The target is a DUF86 domain-containing protein from Cyanobacteriota.

Target sequence: MERDKQSILDIVDSIHLIFEYLQSTNWENFEQNTKDQDAVIRRLTIIGEATKRLSHEFRSRNPEIPWRKMAGLRDIIVHEYDDLKLDIIRQIIEVELPAVLQSLQPLLPPPPENQSND

Starting nanobody, numbered sequentially along its chain: EVQLVESGGGLVQPGRSLTLSCAASGFTFFLFRMGWYRQAPGKQRELVAAIIYTVAKYADSVKGRFTISRDNAKNSIYLQMNSLRPEDTALYYCAARLILSGEPAYWGQGTQVTVSS

In silico complex, binder last:
């Protein structure tokens, strides 16, 4: 298995896990739940590390994807004050991660061909 | 202008199937958790199924019978409802929210599903 392909799968799997963790909650509950916060931060760290493992060639072929921002997700969170950190995490979850998934979709192994559009 | 337009409701006999569709426009669809809610007369509106990207969840009362799906290219979601029961009778709404928002930001007008002999 190509190392770049595995790194992309690790990124996507980590984003899906974040969505699974958070499907049943809202911002008010997330702010009060340090376990959920820690789980999300761990997944963001995994995303950043997997992004750093991508070859320079792979990233150069896909310049529209914000590789540098993805690689630094954990570092951004670590360097912020507590309240601002949570606001940044919310922005990442609600905007950045869905956008990353949308951009990565053409690079993934294909989804099931029978996935219904109807 | 934001629109969520449901279709596919109707009158069906118990044990039969229906597919609901919701077509969305006017907002950045792939950012949103999409959901199906229902409201029976005299009851509070309840979540039936929700999906963000490919990650779905279901109310306990519909697990194994209903399947939500999503097509970001068509800005649409679907609800396949199998083994319908009289208690599934309700007005079904399509709704959209960001994953950590409290309440959905956008709602459709609803499509009626009636399960009766």
């Amino acid at each position: 298995m190509e190392r770049d392909k595995q790194s992309i799968l690790d990124i996507v799997d980590s984003i899906h896990l974040i969505f699974e963790y958070l499907q049943s909650t809202n911002w008010e509950n997330f702010e009060q739940n340090t376990k959920d916060q820690d789980a999300v931060i761990r997944r963001l760290t995994i995303i950043g590390e997997a992004t750093k493992r991508l070859s320079h060639e792979f990233r150069s072929r896909n310049p529209e994807i914000p590789w540098r921002k993805m690689a630094g997700l954990r570092d951004i969170i670590v360097h912020e004050y507590d309240d601002l950190k949570l606001d940044i995490i919310r922005q990442i979850i609600e905007v950045e991660l869905p956008a990353v998934l949308q951009s990565l979709q053409p690079l993934l192994p294909p989804p099931p061909e029978n996935q219904s559009n109807d | 202008e934001v629109q969520l337009v449901e279709s596919g409701g109707g009158l069906v006999q118990p044990g039969r199937s229906l597919t609901l569709s919701c077509a969305a426009s006017g907002f950045t669809f792939f950012l949103f958790r999409m959901g199906w809610y229902r409201q029976a007369p005299g009851k509070q509106r309840e979540l039936v199924a929700a999906i963000i990207y490919t990650v779905a969840k279901y109310a306990d009362s519909v697990k194994g019978r209903f399947t939500i799906s999503r097509d970001n290219a068509k800005n649409s979601i679907y609800l396949q409802m199998n083994s319908l029961r009289p208690e599934d009778t309700a007005l079904y709404y399509c709704a959209a929210r960001l994953i950590l928002s409290g309440e959905p930001a956008y709602w459709g007008q609803g499509t009626q599903v009636t399960v009766s002999s």

All structures here are modelled, and every statement about binding is a prediction drawn from them, not a measurement.

## Round 1: I99R

Binder I99, in CDR3, lay against target F19, L22, I93 and E94. When I99R was introduced into the starting design, predicted binding declined steeply.

The variant could not be placed reliably on the target. The likely difficulty was fitting a long, charged side chain into a largely hydrophobic patch, even with target E94 nearby. The starting design remained the running best.

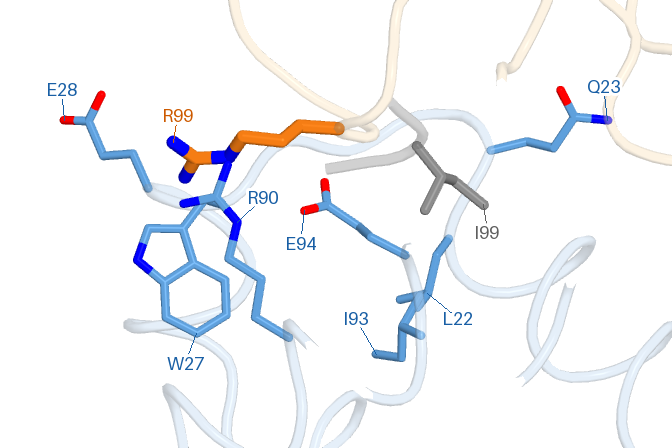
I99R laid onto the earlier design's pose near target L22, I93 and E94, with the old side chain gray, the new one orange and target residues blue. Only one of the repeated predictions is pictured each time, with dashes for its possible hydrogen bonds; a bond that most other predictions lack is treated as absent in the text.

## Round 2: L31K

In CDR1, binder L31 rested on target V95 and P98. Versus the running best, L31K was predicted to bind better, and it was carried forward.

The lysine still met target P98, probably through its aliphatic stem, leaving its charge free to face solvent. Elsewhere, binder R33 gained a hydrogen bond to target Q23, while binder Y53 picked up packing with target F19 and a hydrogen bond to Q102. Binder F30 lost target A99, and binder L98 and L100 stopped packing against target E94. The benefit may therefore have come from a broader resettling of the loops.

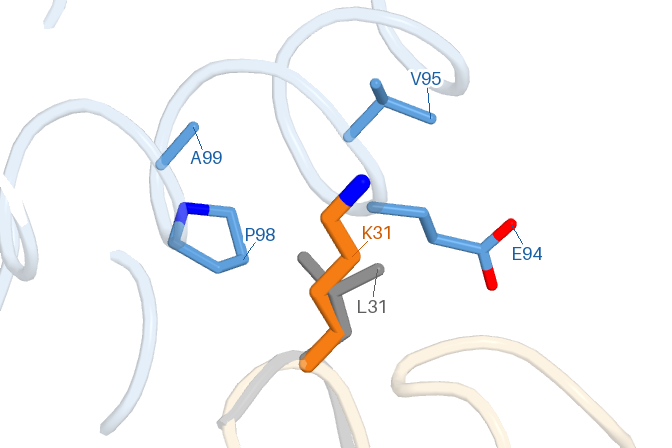
L31K beside target E94, V95, P98 and A99.

## Round 3: S101G

Binder S101, in CDR3, now only grazed target N26, R90 and E94. Placed in the running best, S101G shifted predicted binding favorably and was kept.

Glycine made little contact itself, but its neighbor L100 gained packing against target L22 and F30. Removing the side chain probably gave the loop the room or backbone freedom to seat that leucine better.

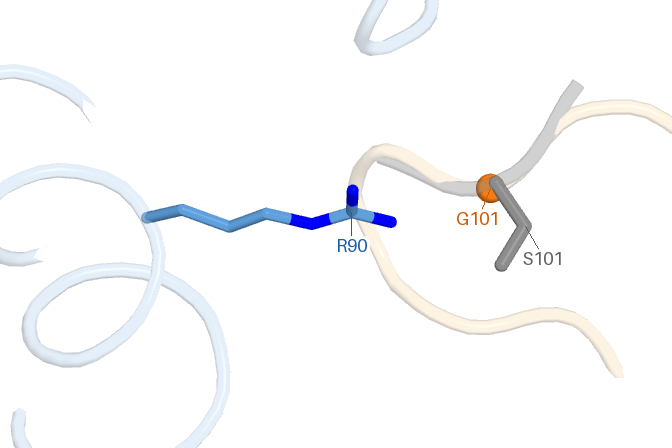
S101G near target R90.

## Round 4: Y53N, V55Y and G101S

In CDR2, binder Y53 packed against target F19 and L101 and hydrogen-bonded to Q102. Binder V55 covered target H16, F19 and E20, its backbone bonding to Q23, while binder G101 made only glancing contact. When Y53N, V55Y and G101S were introduced together, predicted binding fell sharply, and none was retained.

No dependable bound arrangement emerged. G101S undid the previous gain, Y53N removed an aromatic ring and V55Y may have crowded the target helix, but their shares of the loss could not be separated.

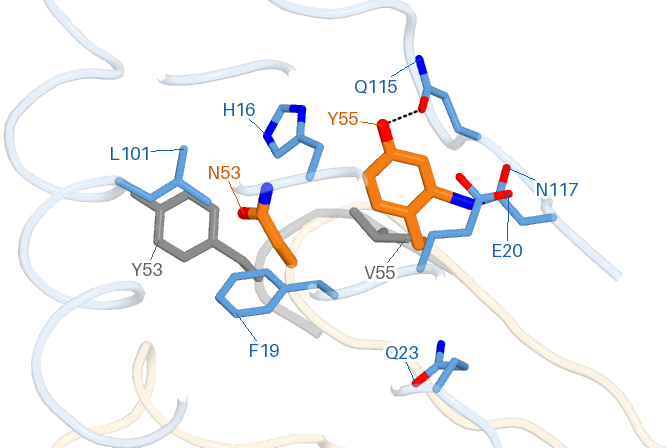
V55Y and Y53N with target H16, F19, E20, Q23 and L101.

## Round 5: K31N

In the model of the running best, binder K31 lay along target V95 and P98. Versus that design, K31N was predicted to bind worse, so lysine stayed.

Asparagine only brushed target E94, V95 and P98. Both leucine and lysine had packed here, which suggests that the short polar amide lacked the nonpolar reach this surface needed.

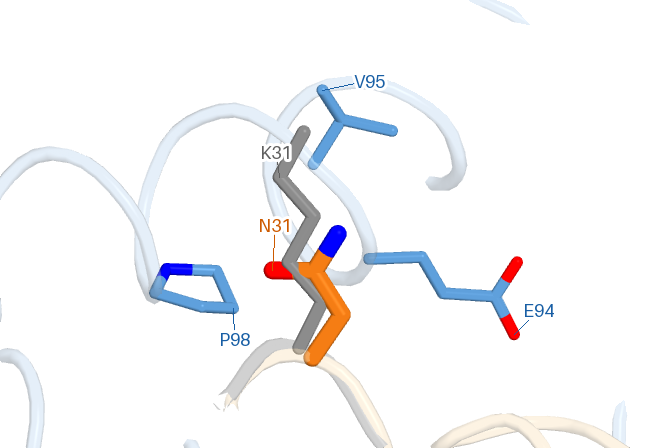
K31N beside target E94, V95 and P98.

## Round 6: T54H

Binder T54, in CDR2, hydrogen-bonded through its backbone to N114 in the target's C-terminal tail. T54H, when placed in the running best, left predicted binding about where it was and was not adopted.

Histidine leaned on target P111, and the bond to N114 disappeared. This looked like an even trade of peripheral contacts on a tail that may well be mobile.

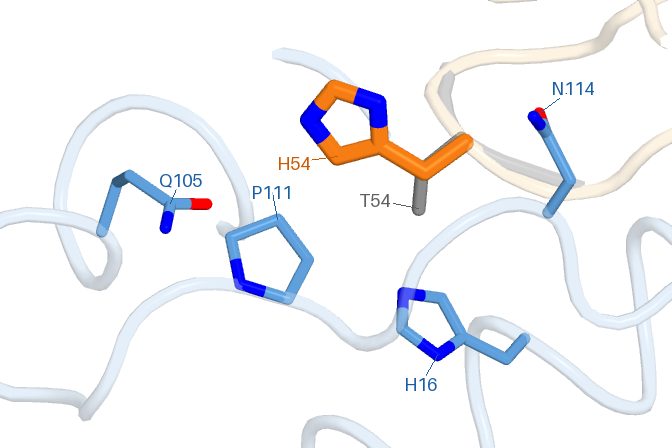
T54H among target H16, Q105, P111 and N114.

## Round 7: G101N

Binder G101 sat at the fringe of target T25, N26, R90 and E94. When G101N was introduced into the running best, predicted binding declined, and glycine was retained.

Asparagine formed a hydrogen bond to target R90, but binder L100 lost its packing with target L22 and F30, the very contacts gained in round 3. With serine and asparagine both ranking below glycine, a side chain here seemed to cost more in leucine packing than a polar contact could repay.

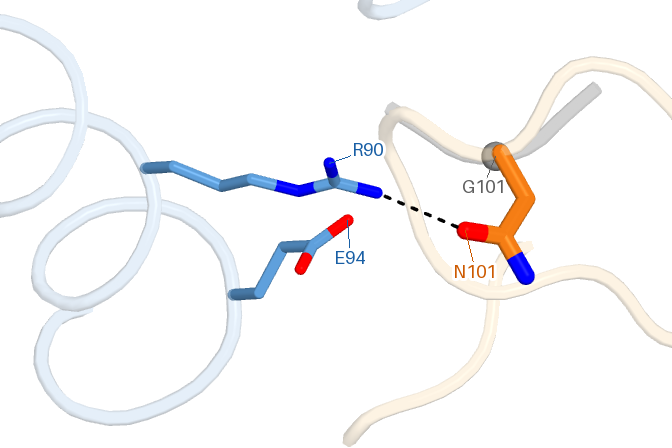
G101N with target R90 and E94.

## Round 8: T54V, Y58R and G102D

In CDR2, binder T54 had its backbone bond to target N114, and binder Y58 had no persistent partner. In CDR3, G102 just reached target N26. Versus the running best, the combination of T54V, Y58R and G102D was predicted to bind better, and all three mutations were carried forward.

Binder V54 packed against target H16, and binder R58 formed a salt bridge with target D118. Binder D102 hydrogen-bonded to the backbone of target W27 and E28, although this put it near the like charge of E28. Binder R33 lost a bond to the backbone of target Q23. Aspartate is well suited to the free backbone amides at the start of a helix, but any of these mutations could have supplied the gain.

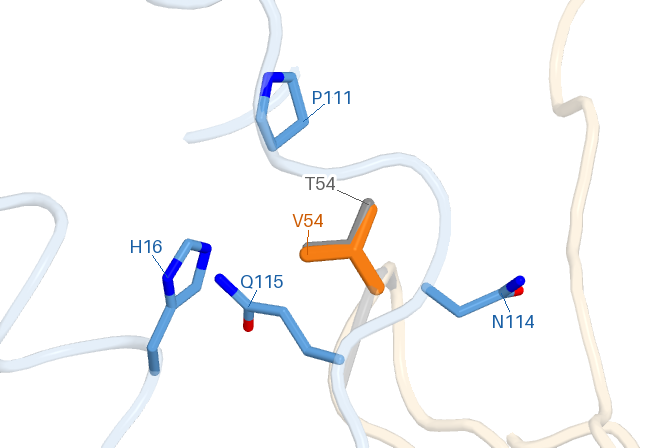
T54V with target H16, P111, N114 and Q115.

## Round 9: F30Q, Y53L and I99R

Binder F30, in CDR1, rested on target P98 and Q102. Binder Y53 engaged target F19, L101 and Q102, and binder I99 sat against target F19, I93 and E94. Placed together in the running best, F30Q, Y53L and I99R shifted predicted binding far in the unfavorable direction, and the set was dropped.

The modelled complex was too uncertain to read contacts from. I99R alone had been similarly damaging in round 1 and may have sufficed here, so the cost of losing the two aromatic rings remained unknown.

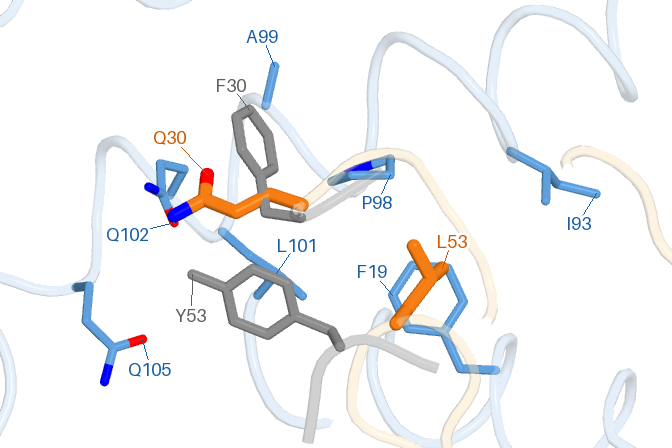
Y53L and F30Q laid onto the earlier design's pose near target F19, P98, L101 and Q102.

## Round 10: R58K

Binder R58 lay against the target's terminal residue, D118, and paired with its charge. When R58K was introduced, predicted binding held steady, and the running best kept arginine.

Lysine found no lasting contact with the target. Since the salt bridge could go with so little effect, it was probably not the main source of the gain in round 8.

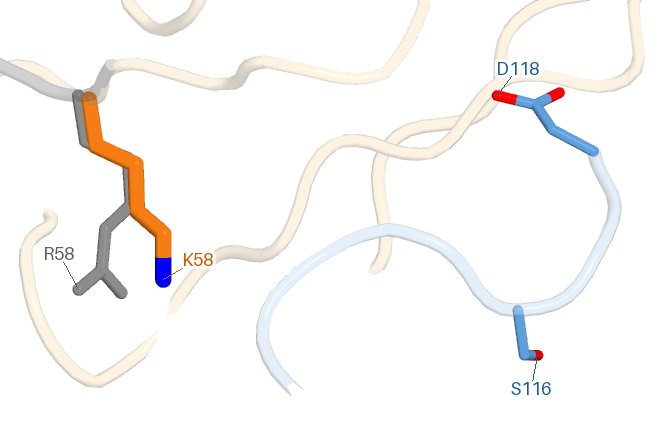
R58K near target S116 and D118.

## Round 11: F30W, I52L and A56V

Binder F30 contacted target P98 and Q102. In CDR2, I52 packed against target F19 and Q23, while binder A56 skimmed target Q23 and the tail. Versus the running best, the variant with F30W, I52L and A56V was predicted to bind far worse and was set aside.

The tryptophan added target A99 and the valine met target Q115, but the leucine kept only target F19. Binder D102 gained a hydrogen bond to target N26. Meanwhile, binder K31 came off target P98, binder V55 lost its backbone bond to target Q23, and binder L100 lost target F30. Extra bulk or altered branching may have nudged the whole binder out of register, though no single mutation could be blamed.

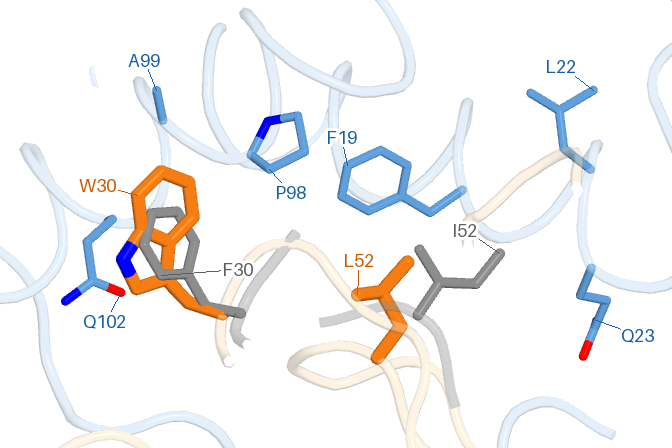
F30W and I52L with target F19, Q23, P98, A99 and Q102.

## Round 12: V55S

Binder V55 spanned target H16, F19 and E20, with a backbone hydrogen bond to Q23. V55S, when placed in the running best, left predicted binding essentially unchanged, and valine stayed.

Serine kept the contact with target F19 and the backbone bond, gave up H16 and E20, and added a hydrogen bond to Q23. The new polar contact plausibly offset the lost packing.

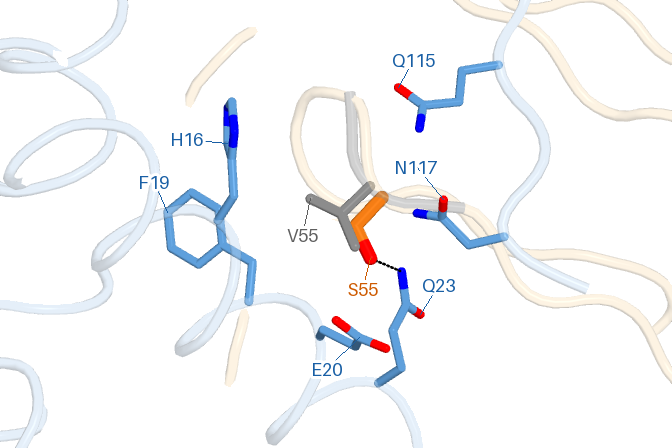
V55S beside target H16, F19, E20 and Q23.

## Round 13: A56S

Binder A56 had only faint contact with target Q23, Q115, S116 and N117. When A56S was introduced into the running best, predicted binding stayed level, and the mutation was not taken up.

Serine merely grazed target Q23. Neither small side chain appeared to contribute much at this edge of the interface.

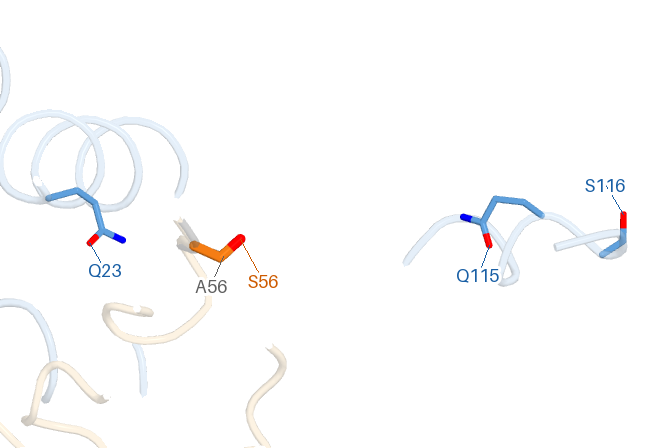
A56S near target Q23, Q115 and S116.

## Round 14: V55I

Binder V55 still lay across H16, F19 and E20 on the target helix. Versus the running best, V55I was predicted to bind about equally well, so valine again stayed.

Isoleucine reproduced that packing and the backbone bond to target Q23. Valine, serine and isoleucine all preserved this bond and the contact with target F19, which may matter more than the exact side chain.

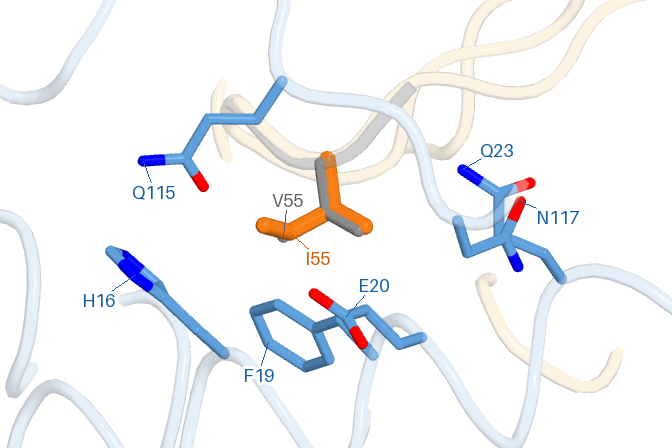
V55I beside target H16, F19, E20 and Q23.

## Round 15: R97Y

Binder R97, in CDR3, hydrogen-bonded to the backbone of T25 in a target loop. Placed in the running best, R97Y produced a large unfavorable shift in predicted binding, and arginine was kept.

The variant had no well-defined position on the target. A rigid tyrosine ring probably could not reproduce the way arginine reached a backbone carbonyl, and it may also have disturbed the shape of CDR3.

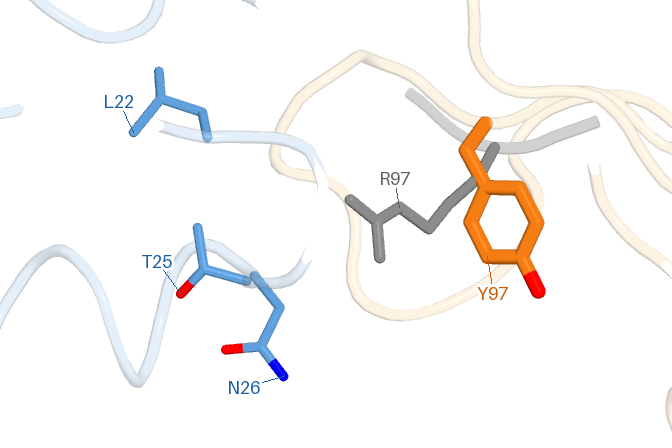
R97Y with target L22, T25 and N26.

## Round 16: L100Q

Binder L100, in CDR3, nestled among target L22, W27, F30, R90 and I93. Its backbone paired with that of target W27 and also hydrogen-bonded to R90 and E94. When L100Q was introduced, predicted binding dropped steeply, and leucine was retained.

No trustworthy model of the complex resulted. Glutamine is close to leucine in size, so the likely penalty was burying a polar amide in a hydrophobic pocket.

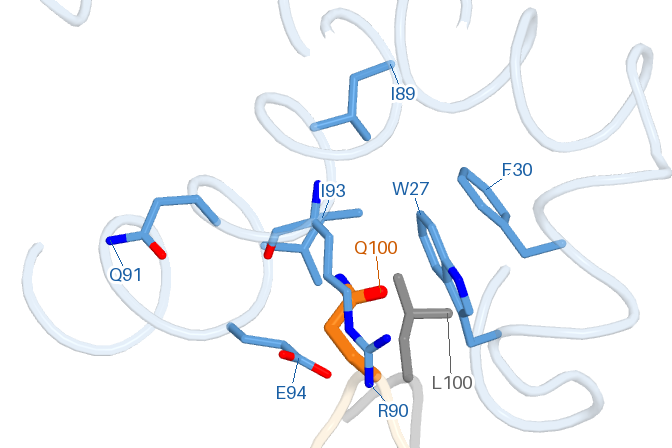
L100Q laid onto the earlier design's pose among target W27, F30, R90, I93 and E94.

## The overall best

The round 8 variant finished as the best design, with far better predicted binding than the start and a confidently modelled interface. It carried L31K, T54V, Y58R, S101G and G102D.

Final sequence: EVQLVESGGGLVQPGRSLTLSCAASGFTFFKFRMGWYRQAPGKQRELVAAIIYVVAKRADSVKGRFTISRDNAKNSIYLQMNSLRPEDTALYYCAARLILGDEPAYWGQGTQVTVSS

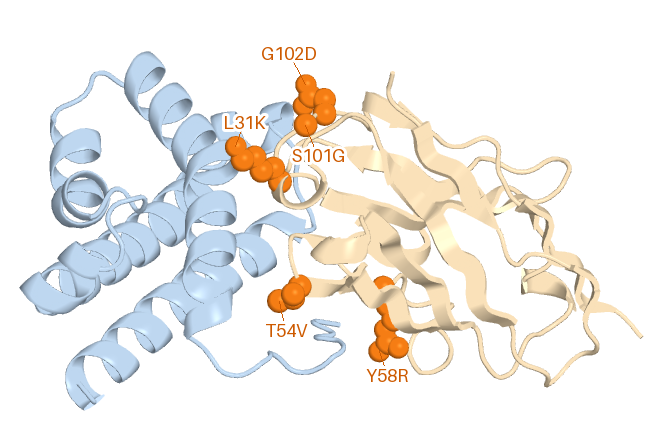
The whole final complex, with the target pale blue, the binder pale orange and side chains that differ from the start as orange spheres.

## What the predictions favored

Above all, the predictions favored a hydrophobic CDR3 tip, with binder I99 against target F19 and I93, and binder L100 in the pocket lined by target L22, W27 and F30. Around that tip they preferred arginine at 97, reaching the target backbone, and glycine at 101, apparently letting the leucine settle. Binder D102, V54 and R58 were favored as a group, although the salt bridge from R58 seemed dispensable.

In CDR1, lysine at 31 ranked above leucine and asparagine. Binder F30, I52 and Y53 supplied aromatic or branched packing around target P98, F19 and L101, but they were changed only in combinations, so their individual importance remained uncertain. Binder position 55 accepted valine, isoleucine or serine, and 56 accepted alanine or serine.

The predictions argued against charged or polar side chains at binder 99 and 100, tyrosine at 97, and enlarging several interface residues at once. Added contacts did not compensate in variants where binder L100 lost part of its packing.